# Substitutions in an antibody Fv modelled against a bacterial HicB-like antitoxin

The target is a bacterial HicB-like antitoxin domain-containing protein, with the sequence: MPKSPTGFSLAIEYFREEDGRWLADIAALPGVTAYGRTRKQATAAVQALALRLIADRLEHGETVPGPMNVSFIAA

The starting Fv, numbered sequentially along its heavy (HC) and light (LC) chains, is: VH: QVQLQESGAELVRPGASVKLSCKASGYTITVYTMNWVKQRPGQGLEWIGNILHYQGITNYNQKFKDKATLTVDKSSNTAYIQLSSPTSEDSAVYYCTRADAEPEYWGQGTTLTVSA VL: DIQLTQSPALMSASPGEKVTMTCSASSSIFYIYWYQQKPRSSPKPWIYLTSNLESGVPARFSGSGSGTSYSLTISSMEAEDAATYYCQQYKGRRLTFGGGTKLELK

Computed backbone of the complex, before any changes:
């Protein structure tokens, strides 16, 4: 049965460290954060971590916040 | 179904390095940040540090930087904290926790007593 | 690191009284977390993401705040609410705890 028409999205917040590294953080998933030399690299790293965490929750039967919709859009 | 099972109470002599364990079940420890928290009798909670094995990242509270070493063994799904050169000030309950990811899980705590 | 200051350190309330305790951050944070701890027990997650009650937490509890100022409120004190409450935050990968508010039954 369908649960939600709106899906689920994760906002990424960015910080610049004093050493010049970028930190990307998903505040709604505490502890999901990653560093990168560039903003793009930090983004890719935090997205990869979020996907791995969500996959692990699904594989182990843990709940995730809200219904999950994943869309892949051709560039 | 997630559980964090910590090792049993320890009694050690000053200076005798000690390693406490936190075995995770019901999830893969390496993709989540594991935190360690210290609580002395009758006192508040102190964050020691955390480890995110997948990223190879460890963060320490400056107070514990030369005291604690955090590691993870992927094959046993177990996190460890090693305390160097223990003193009576290290006598406390040590918790492992997945505290920065919902839902939050806490181990039962390991009591460390450093004898005179 | 961000410092969390809890006030008051110690308070008392009679059954039925409204209780409010605060947690102030040294700089702006995203969310606050609250923990309840009773003697000889591990801390229990109580409120997450500032205002969401953990499963099993009575509806008389609420959390609020933003920026640097956060609070936990009990609308009507009950005896079982006597405990120490800690606030906690993370920003990036680093956690800090407040010093705690001990709530006693008067």
């Amino acid at each position: 049965m369908p649960k939600s028409p709106t899906g689920f999205s994760l906002a990424i917040e960015y910080f610049r460290e004093e050493d010049g590294r970028w930190l990307a953080d998903i505040a709604a998933l505490p502890g999901v954060t990653a560093y990168g030399r560039t903003r793009k690299q930090a983004t890719a790293a935090v997205q990869a971590l979020a996907l791995r965490l969500i996959a692990d929750r699904l594989e182990h039967g843990e709940t995730v916040p809200g219904p999950m919709n994943v869309s892949f859009i051709a560039a | 179904q997630v559980q964090l099972q910590e090792s049993g109470a320890e009694l050690v002599r000053p200076g005798a390095s000690v390693k406490l364990s936190c075995k995770a079940s019901g999830y893969t420890i390496t993709v989540y940040t594991m935190n360690w928290v210290k609580q002395r009798p009758g006192q508040g909670l102190e964050w020691i540090g955390n480890i995110l094995h997948y990223q190879g990242i460890t963060n320490y509270n400056q107070k514990f930087k030369d005291k604690a070493t955090l590691t993870v063994d992927k094959s046993s799904n177990t996190a460890y904290i090693q305390l160097s050169s223990p003193t009576s000030e290290d006598s406390a309950v040590y918790y492992c926790t997945r505290a920065d990811a919902e839902p939050e899980y806490w181990g039962q705590g390991t009591t460390l007593t450093v004898s005179a | 690191d961000i410092q969390l200051t809890q006030s008051p350190a110690l308070m008392s309330a009679s059954p039925g009284e409204k209780v409010t305790m605060t947690c102030s951050a040294s700089s702006s944070i995203f969310y606050i977390y609250w923990y309840q701890q009773k003697p000889r027990s591990s801390p229990k997650p109580w409120i997450y993401l500032t205002s969401n009650l953990e499963s099993g937490v009575p509806a008389r509890f609420s959390g609020s705040g933003s920026g640097t100022s956060y609070s936990l409120t009990i609308s009507s004190m009950e005896a079982e609410d006597a405990a120490t409450y800690y606030c906690q935050q993370y920003k990036g990968r680093r956690l800090t705890f407040g010093g705690g508010t001990k709530l006693e039954l008067k």

All structures and binding outcomes described here come from computation, and none has been measured.

1. HC Tyr27Glu, Thr28Phe and Tyr32Leu with LC Gly92Tyr rank lower than the starting design, which remains the parent. The variant cannot be placed reliably on the target. In the parent, Thr28 and Tyr32 of CDR-H1 both hydrogen-bond to target Asp56. Their replacements lack hydroxyl groups, a plausible cost, although any of the substitutions could contribute.

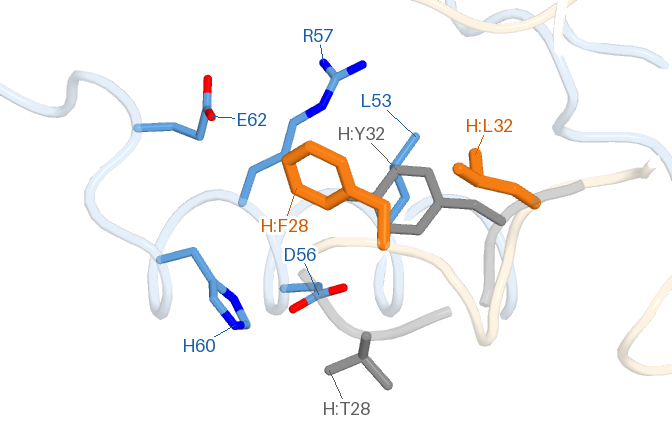
HC Tyr32Leu and Thr28Phe near target Leu53, Asp56 and Arg57, with old side chains gray, new ones orange and target residues blue. Each close-up shows one of several predicted models, with close polar atoms joined by dashes; the text counts only contacts that most of the models share.

2. HC Leu52Lys, in CDR-H2, is predicted to be deleterious. The parent's leucine only grazes target Thr33 and Leu49, yet replacing it leaves the binding mode uncertain. A charge may be hard to accommodate beside this largely nonpolar surface.

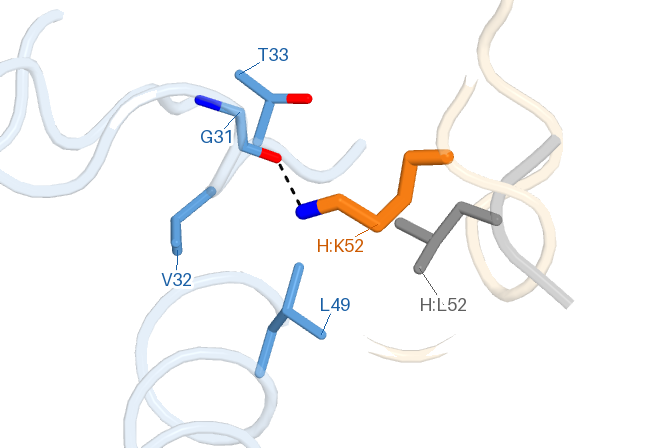
HC Leu52Lys with target Gly31, Val32, Thr33 and Leu49.

3. With HC Gln55Tyr, HC Asp100Tyr and LC Ile29Val, the modelled interface improves, and this variant becomes the parent. In CDR-H2, Gln55 scarcely reached target Ala34, Ala45 and Leu49, whereas Tyr55 rests against them and hydrogen-bonds to the Ala45 backbone. A ring tipped with a hydroxyl seems well suited to this shallow nonpolar patch. HC Tyr100 exchanges the aspartate's contacts with target Gly31 for packing against Pro30, while LC residue 29 stays out of contact. Elsewhere, HC Thr33 meets target Gly31, LC Tyr90 engages target Asp25, and LC Arg93 loses its bond to the target Thr33 backbone. The gain cannot be assigned to one substitution.

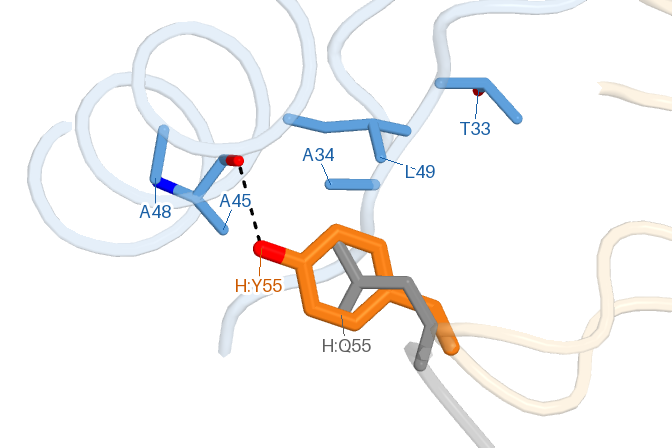
HC Gln55Tyr with target Ala34, Ala45 and Leu49.

4. HC Tyr54Leu with LC Tyr31Leu and Tyr90Arg gives a poorer predicted binder. HC Leu54 still touches target Arg52, but loses the tyrosine's hydrogen bond to it and the packing against Leu49. LC Leu31 no longer reaches target Ala27. In CDR-L3, Arg90 keeps none of the contacts of Tyr90, which lay against target Asp25 and Pro30 and hydrogen-bonded to Asp25 and the Gly31 backbone. These losses probably add together.

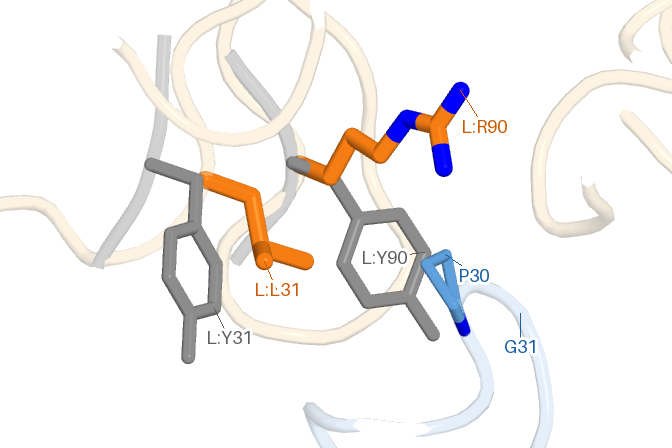
LC Tyr90Arg and Tyr31Leu with target Pro30 and Gly31, the old binder overlaid on the new pose.

5. The combination of HC Tyr54Leu and Tyr55Arg with LC Phe30Leu and Arg93Gly is disfavored by the calculation. HC Leu54 only skims target Leu49 and Arg52, and HC Arg55 retains just the packing against Ala45, so CDR-H2 loses much of its hold on the helix. LC Leu30 meets target Glu13 as phenylalanine did. LC Gly93 gives up a salt bridge to target Glu17, a hydrogen bond to Tyr35 and packing against Leu23 and Thr33.

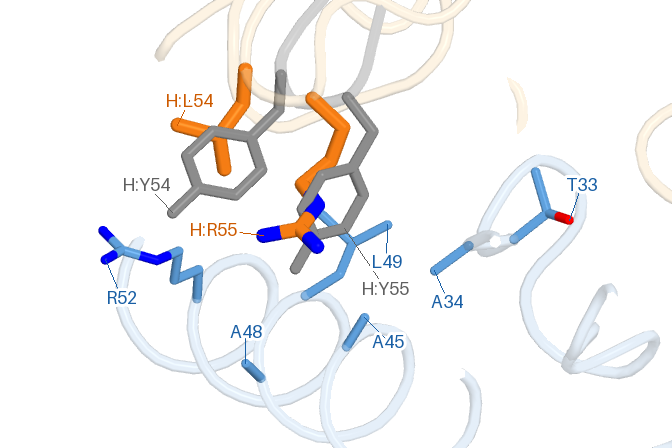
HC Tyr55Arg and Tyr54Leu with target Ala34, Ala45, Leu49 and Arg52.

6. HC Leu52Thr and Tyr54Asp with LC Tyr33Val rank far lower, and no dependable complex emerges. In the parent, HC Leu52 and Tyr54 both cover target Leu49, while LC Tyr33 brushes Pro30. Aspartate could in principle pair with target Arg52, but the smaller, more polar CDR-H2 side chains probably leave Leu49 poorly covered.

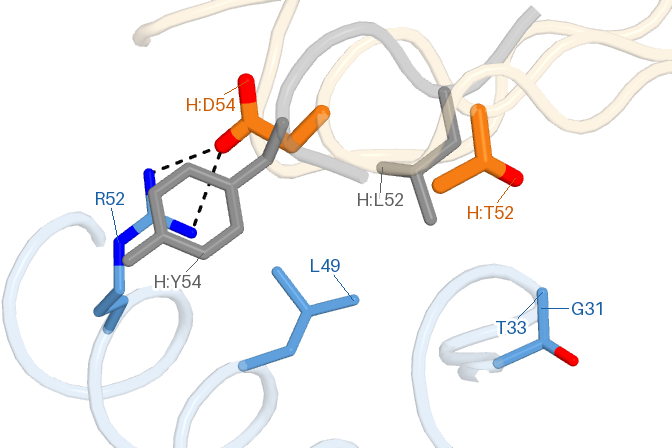
HC Tyr54Asp and Leu52Thr with target Thr33, Leu49 and Arg52.

7. LC Phe30Ser, Tyr90Ser and Gly92Ala are predicted to be neutral together, and the parent is retained. Ser30 of CDR-L1 replaces packing against target Glu13 with a hydrogen bond, and Ala92 settles against target Phe15. Ser90 loses the tyrosine's contacts with target Asp25, Pro30 and Gly31. Either the gains offset this loss, or Tyr90 matters less than its contacts suggest.

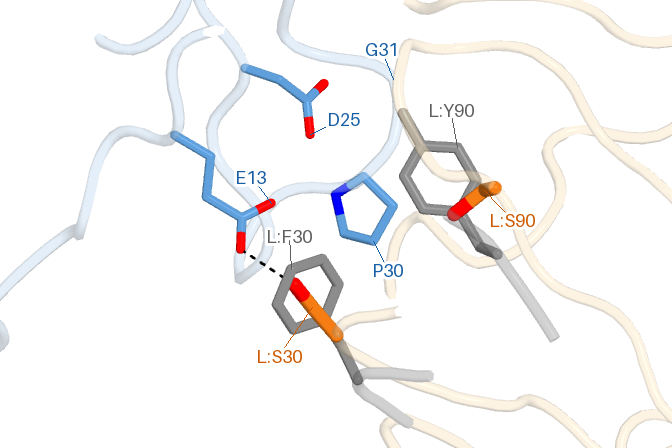
LC Tyr90Ser and Phe30Ser with target Glu13, Asp25, Pro30 and Gly31.

8. When HC Tyr32Pro is made alone, the modelled interface deteriorates. Proline keeps the contact with target Leu53 but not that with Asp56. HC Val31 and Tyr100 also shift onto Leu53, leaving Asp56 and Pro30 respectively. Tyrosine's reach along the helix appears to matter, and proline may additionally distort CDR-H1.

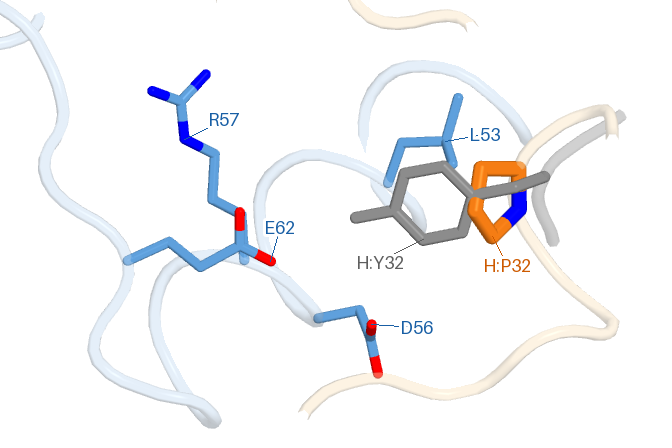
HC Tyr32Pro with target Leu53, Asp56 and Arg57.

9. LC Arg93Trp, in CDR-L3, ranks lower than the parent. Tryptophan lies against target Thr33 but loses the arginine's salt bridge to Glu17, hydrogen bond to Tyr35 and contact with Leu23. The rigid indole may bring bulk to these strands without making compensating interactions.

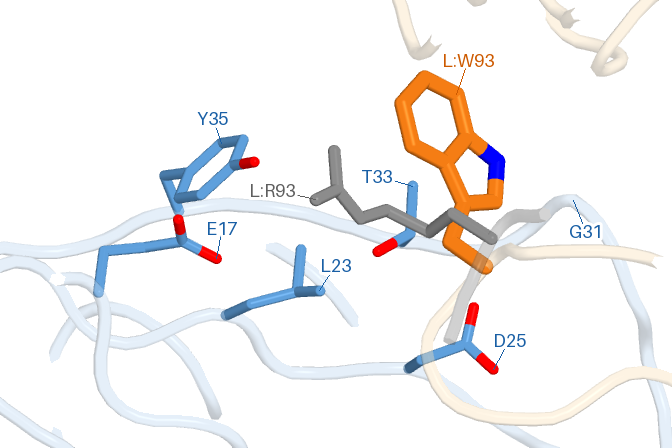
LC Arg93Trp with target Glu17, Leu23, Thr33 and Tyr35.

10. HC Gly26Ser and Arg98Ser with LC Phe30Gly and Tyr90Phe yield a much poorer predicted binder, whose position on the target is unresolved. HC Arg98 of CDR-H3 formed a salt bridge with target Glu62, despite the like charge of Arg57 nearby, and serine cannot replace it. LC Phe90 lacks the hydroxyl for hydrogen bonding, LC Gly30 has no side chain to offer target Glu13, and HC residue 26 was peripheral. Since serine at LC 90 was tolerated in variant 7, the lost salt bridge is a reasonable but unproven suspect.

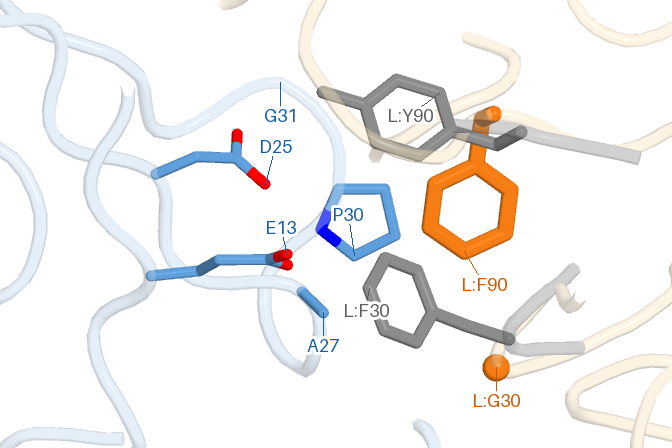
LC Tyr90Phe and Phe30Gly with target Glu13, Asp25, Pro30 and Gly31.

11. HC Val31Ile and Tyr100Gly with LC Arg93Gly are favored by the calculation and are carried forward. The longer Ile31 of CDR-H1 keeps its contact with target Asp56 and extends to Arg52, one helical turn away. Both glycines shed contacts: HC Gly100 only grazes target Pro30, and LC Gly93 gives up the arginine's interactions, including the Glu17 salt bridge. Better packing on the helix or relief of crowding could be responsible. Arg93 is thus dispensable here, which suggests that tryptophan's bulk contributed to the result of variant 9.

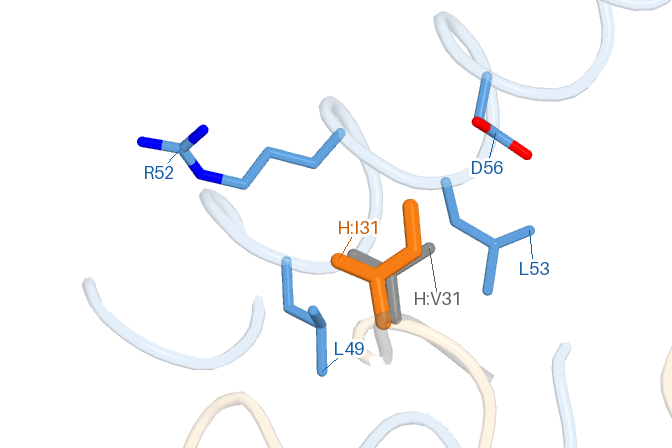
HC Val31Ile with target Leu49, Arg52, Leu53 and Asp56.

12. HC Tyr54Lys and Ala101Ser with LC Lys91Ile are predicted to be deleterious. HC Lys54 leaves target Leu49 and Arg52 to form a salt bridge with Asp56, and the pose shifts. HC Thr28 loses its hydrogen bonds to Asp56 and moves to His60 and Glu62, while HC Val2 loses its contact with Glu62. HC Ser101 remains marginal, and LC Ile91 meets target Phe15 as lysine did. The new ion pair seems to come at the expense of a better arrangement along the helix.

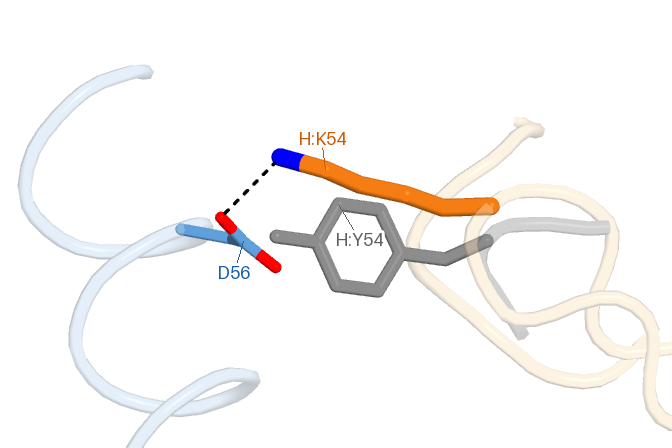
HC Tyr54Lys with target Asp56, the old binder overlaid on the new pose.

13. For HC Leu52Thr and Tyr54Lys with LC Lys91Leu, the modelled interface deteriorates sharply, and the orientation of the Fv is uncertain. As in variant 6, both CDR-H2 substitutions remove side chains that covered target Leu49. Leucine at LC 91, facing target Phe15, seems the less likely cause, though it is not tested alone.

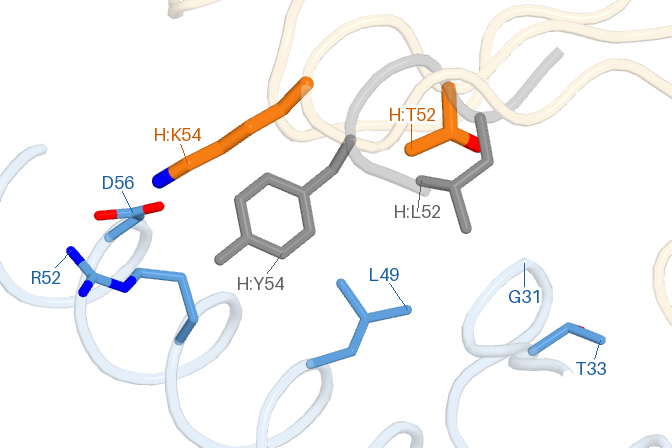
HC Tyr54Lys and Leu52Thr with target Leu49, Arg52 and Asp56.

14. HC Pro103Ser, in CDR-H3, ranks higher and gives the new parent. Both residues lie only loosely against target Arg57 and Glu62. The variant even loses backbone hydrogen bonds from HC Thr28 to target Asp56 and from HC Glu102 to target Arg57, as well as the contact of LC Leu49 with target Ala28. The contacts do not explain the gain, which may reflect a change in loop conformation.

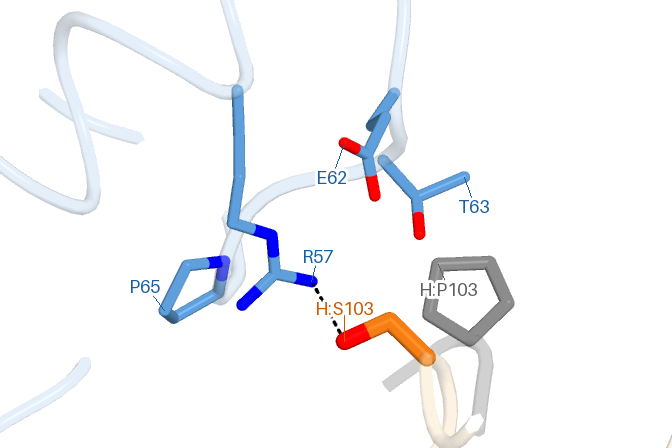
HC Pro103Ser with target Arg57, Glu62, Thr63 and Pro65.

15. HC Thr28Ser and Tyr32Leu with LC Tyr33Ser are strongly disfavored by the calculation. HC Ser28 bonds to target Asp56 through its backbone instead of its side chain. HC Leu32 keeps only target Leu53, losing Arg57 and the packing and hydrogen bond at Asp56. LC Ser33 no longer reaches target Pro30, and LC Phe30, Tyr31 and Tyr90 lose contacts along target Ala27 to Pro30. Both the helix and this neighboring loop therefore appear less well held.

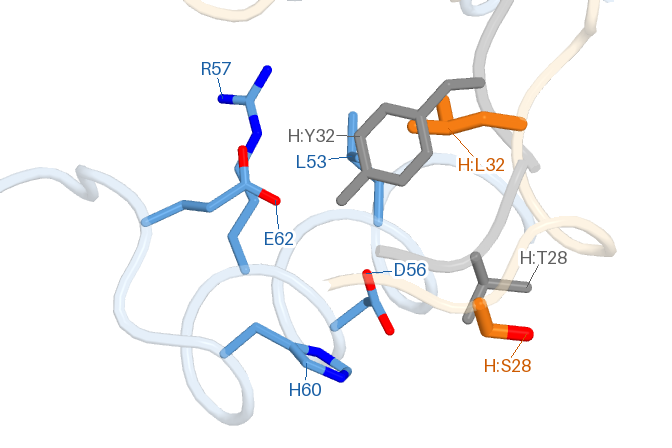
HC Tyr32Leu and Thr28Ser with target Leu53, Asp56 and Arg57.

16. HC Tyr55Arg, Ala99Pro and Ser103Gly together rank much lower. Arg55 merely brushes target Ala45, forfeiting the tyrosine's packing and backbone hydrogen bond, and HC Leu52 parts from target Leu49. Pro99 meets target Pro30 as alanine did, while Gly103 is out of contact. Arginine again seems ill suited to the nonpolar patch, although the CDR-H3 substitutions may also disturb that loop.

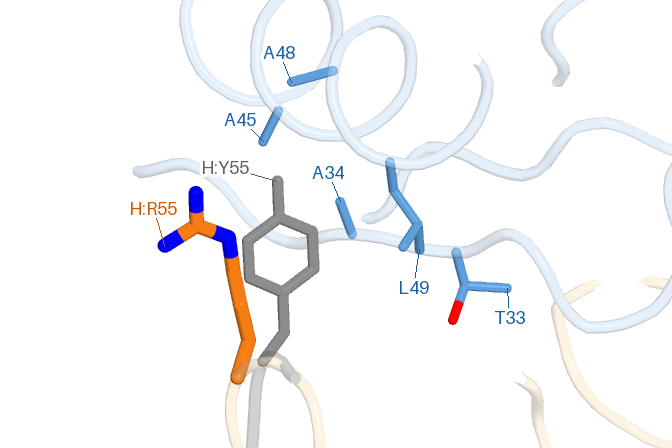
HC Tyr55Arg with target Ala34, Ala45 and Leu49.

17. HC Ile29Phe, Ala99Asp and Ala101Ser with LC Phe30Ser are predicted to be beneficial and are retained. In CDR-H3, Asp99 extends the contact with target Pro30 to Gly31, and Ser101 gains a hydrogen bond to the target Ala28 backbone. LC Ser30 exchanges packing against target Ala27 for a hydrogen bond to Glu13, as small polar side chains readily can. HC Phe29, like isoleucine, makes no lasting contact but might reshape CDR-H1: HC Thr28 regains its backbone bond to target Asp56, and HC Ile31 reaches target Leu49 as HC Leu52 leaves it. HC Glu102 also meets target Thr63. No single substitution can be credited.

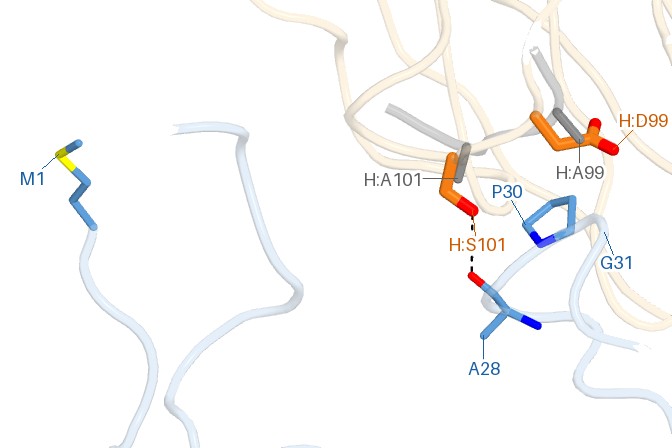
HC Ala99Asp and Ala101Ser with target Ala28, Pro30 and Gly31.

Variant 17 is the best design overall, with a confidently modelled interface and a rank far above the start. It carries HC Ile29Phe, Val31Ile, Gln55Tyr, Ala99Asp, Asp100Gly, Ala101Ser and Pro103Ser, with LC Ile29Val, Phe30Ser and Arg93Gly.

Its sequence is: VH: QVQLQESGAELVRPGASVKLSCKASGYTFTIYTMNWVKQRPGQGLEWIGNILHYYGITNYNQKFKDKATLTVDKSSNTAYIQLSSPTSEDSAVYYCTRDGSESEYWGQGTTLTVSA VL: DIQLTQSPALMSASPGEKVTMTCSASSSVSYIYWYQQKPRSSPKPWIYLTSNLESGVPARFSGSGSGTSYSLTISSMEAEDAATYYCQQYKGGRLTFGGGTKLELK

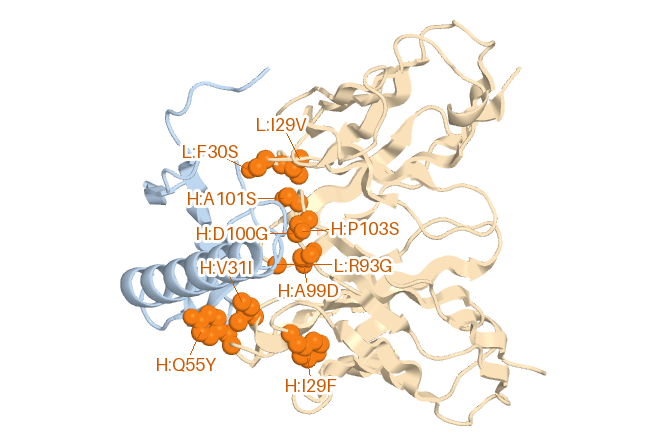
The final complex, with the target pale blue, the binder pale orange and side chains that differ from the start as orange spheres.

The predictions favor a binder that covers the target helix from Ala45 to Arg57 with nonpolar surface and well-placed hydroxyl groups. HC Tyr55 lies over target Ala34, Ala45 and Leu49, HC Tyr54 and Ile31 cover Leu49 and Arg52, and HC Thr28 and Tyr32 hydrogen-bond to Asp56. Every variant that replaces one of these tyrosines or HC Leu52 ranks lower, although only positions 32 and 52 are tested singly. Beyond the helix, the final model pairs HC Arg98 with target Glu62 and HC Glu102 with target Arg57.

Around the target loop from Ala27 to Gly31, the calculation favors a design with small or polar residues at HC 99 to 101, flanked by LC Tyr31, Tyr33 and the apparently less critical Tyr90. Serine is preferred to proline at HC 103, and serine at LC 30 offers a hydrogen bond to target Glu13. The predictions argue against charged residues at HC 52, 54 and 55, shorter side chains at HC 32, and tryptophan at LC 93, where glycine can suffice.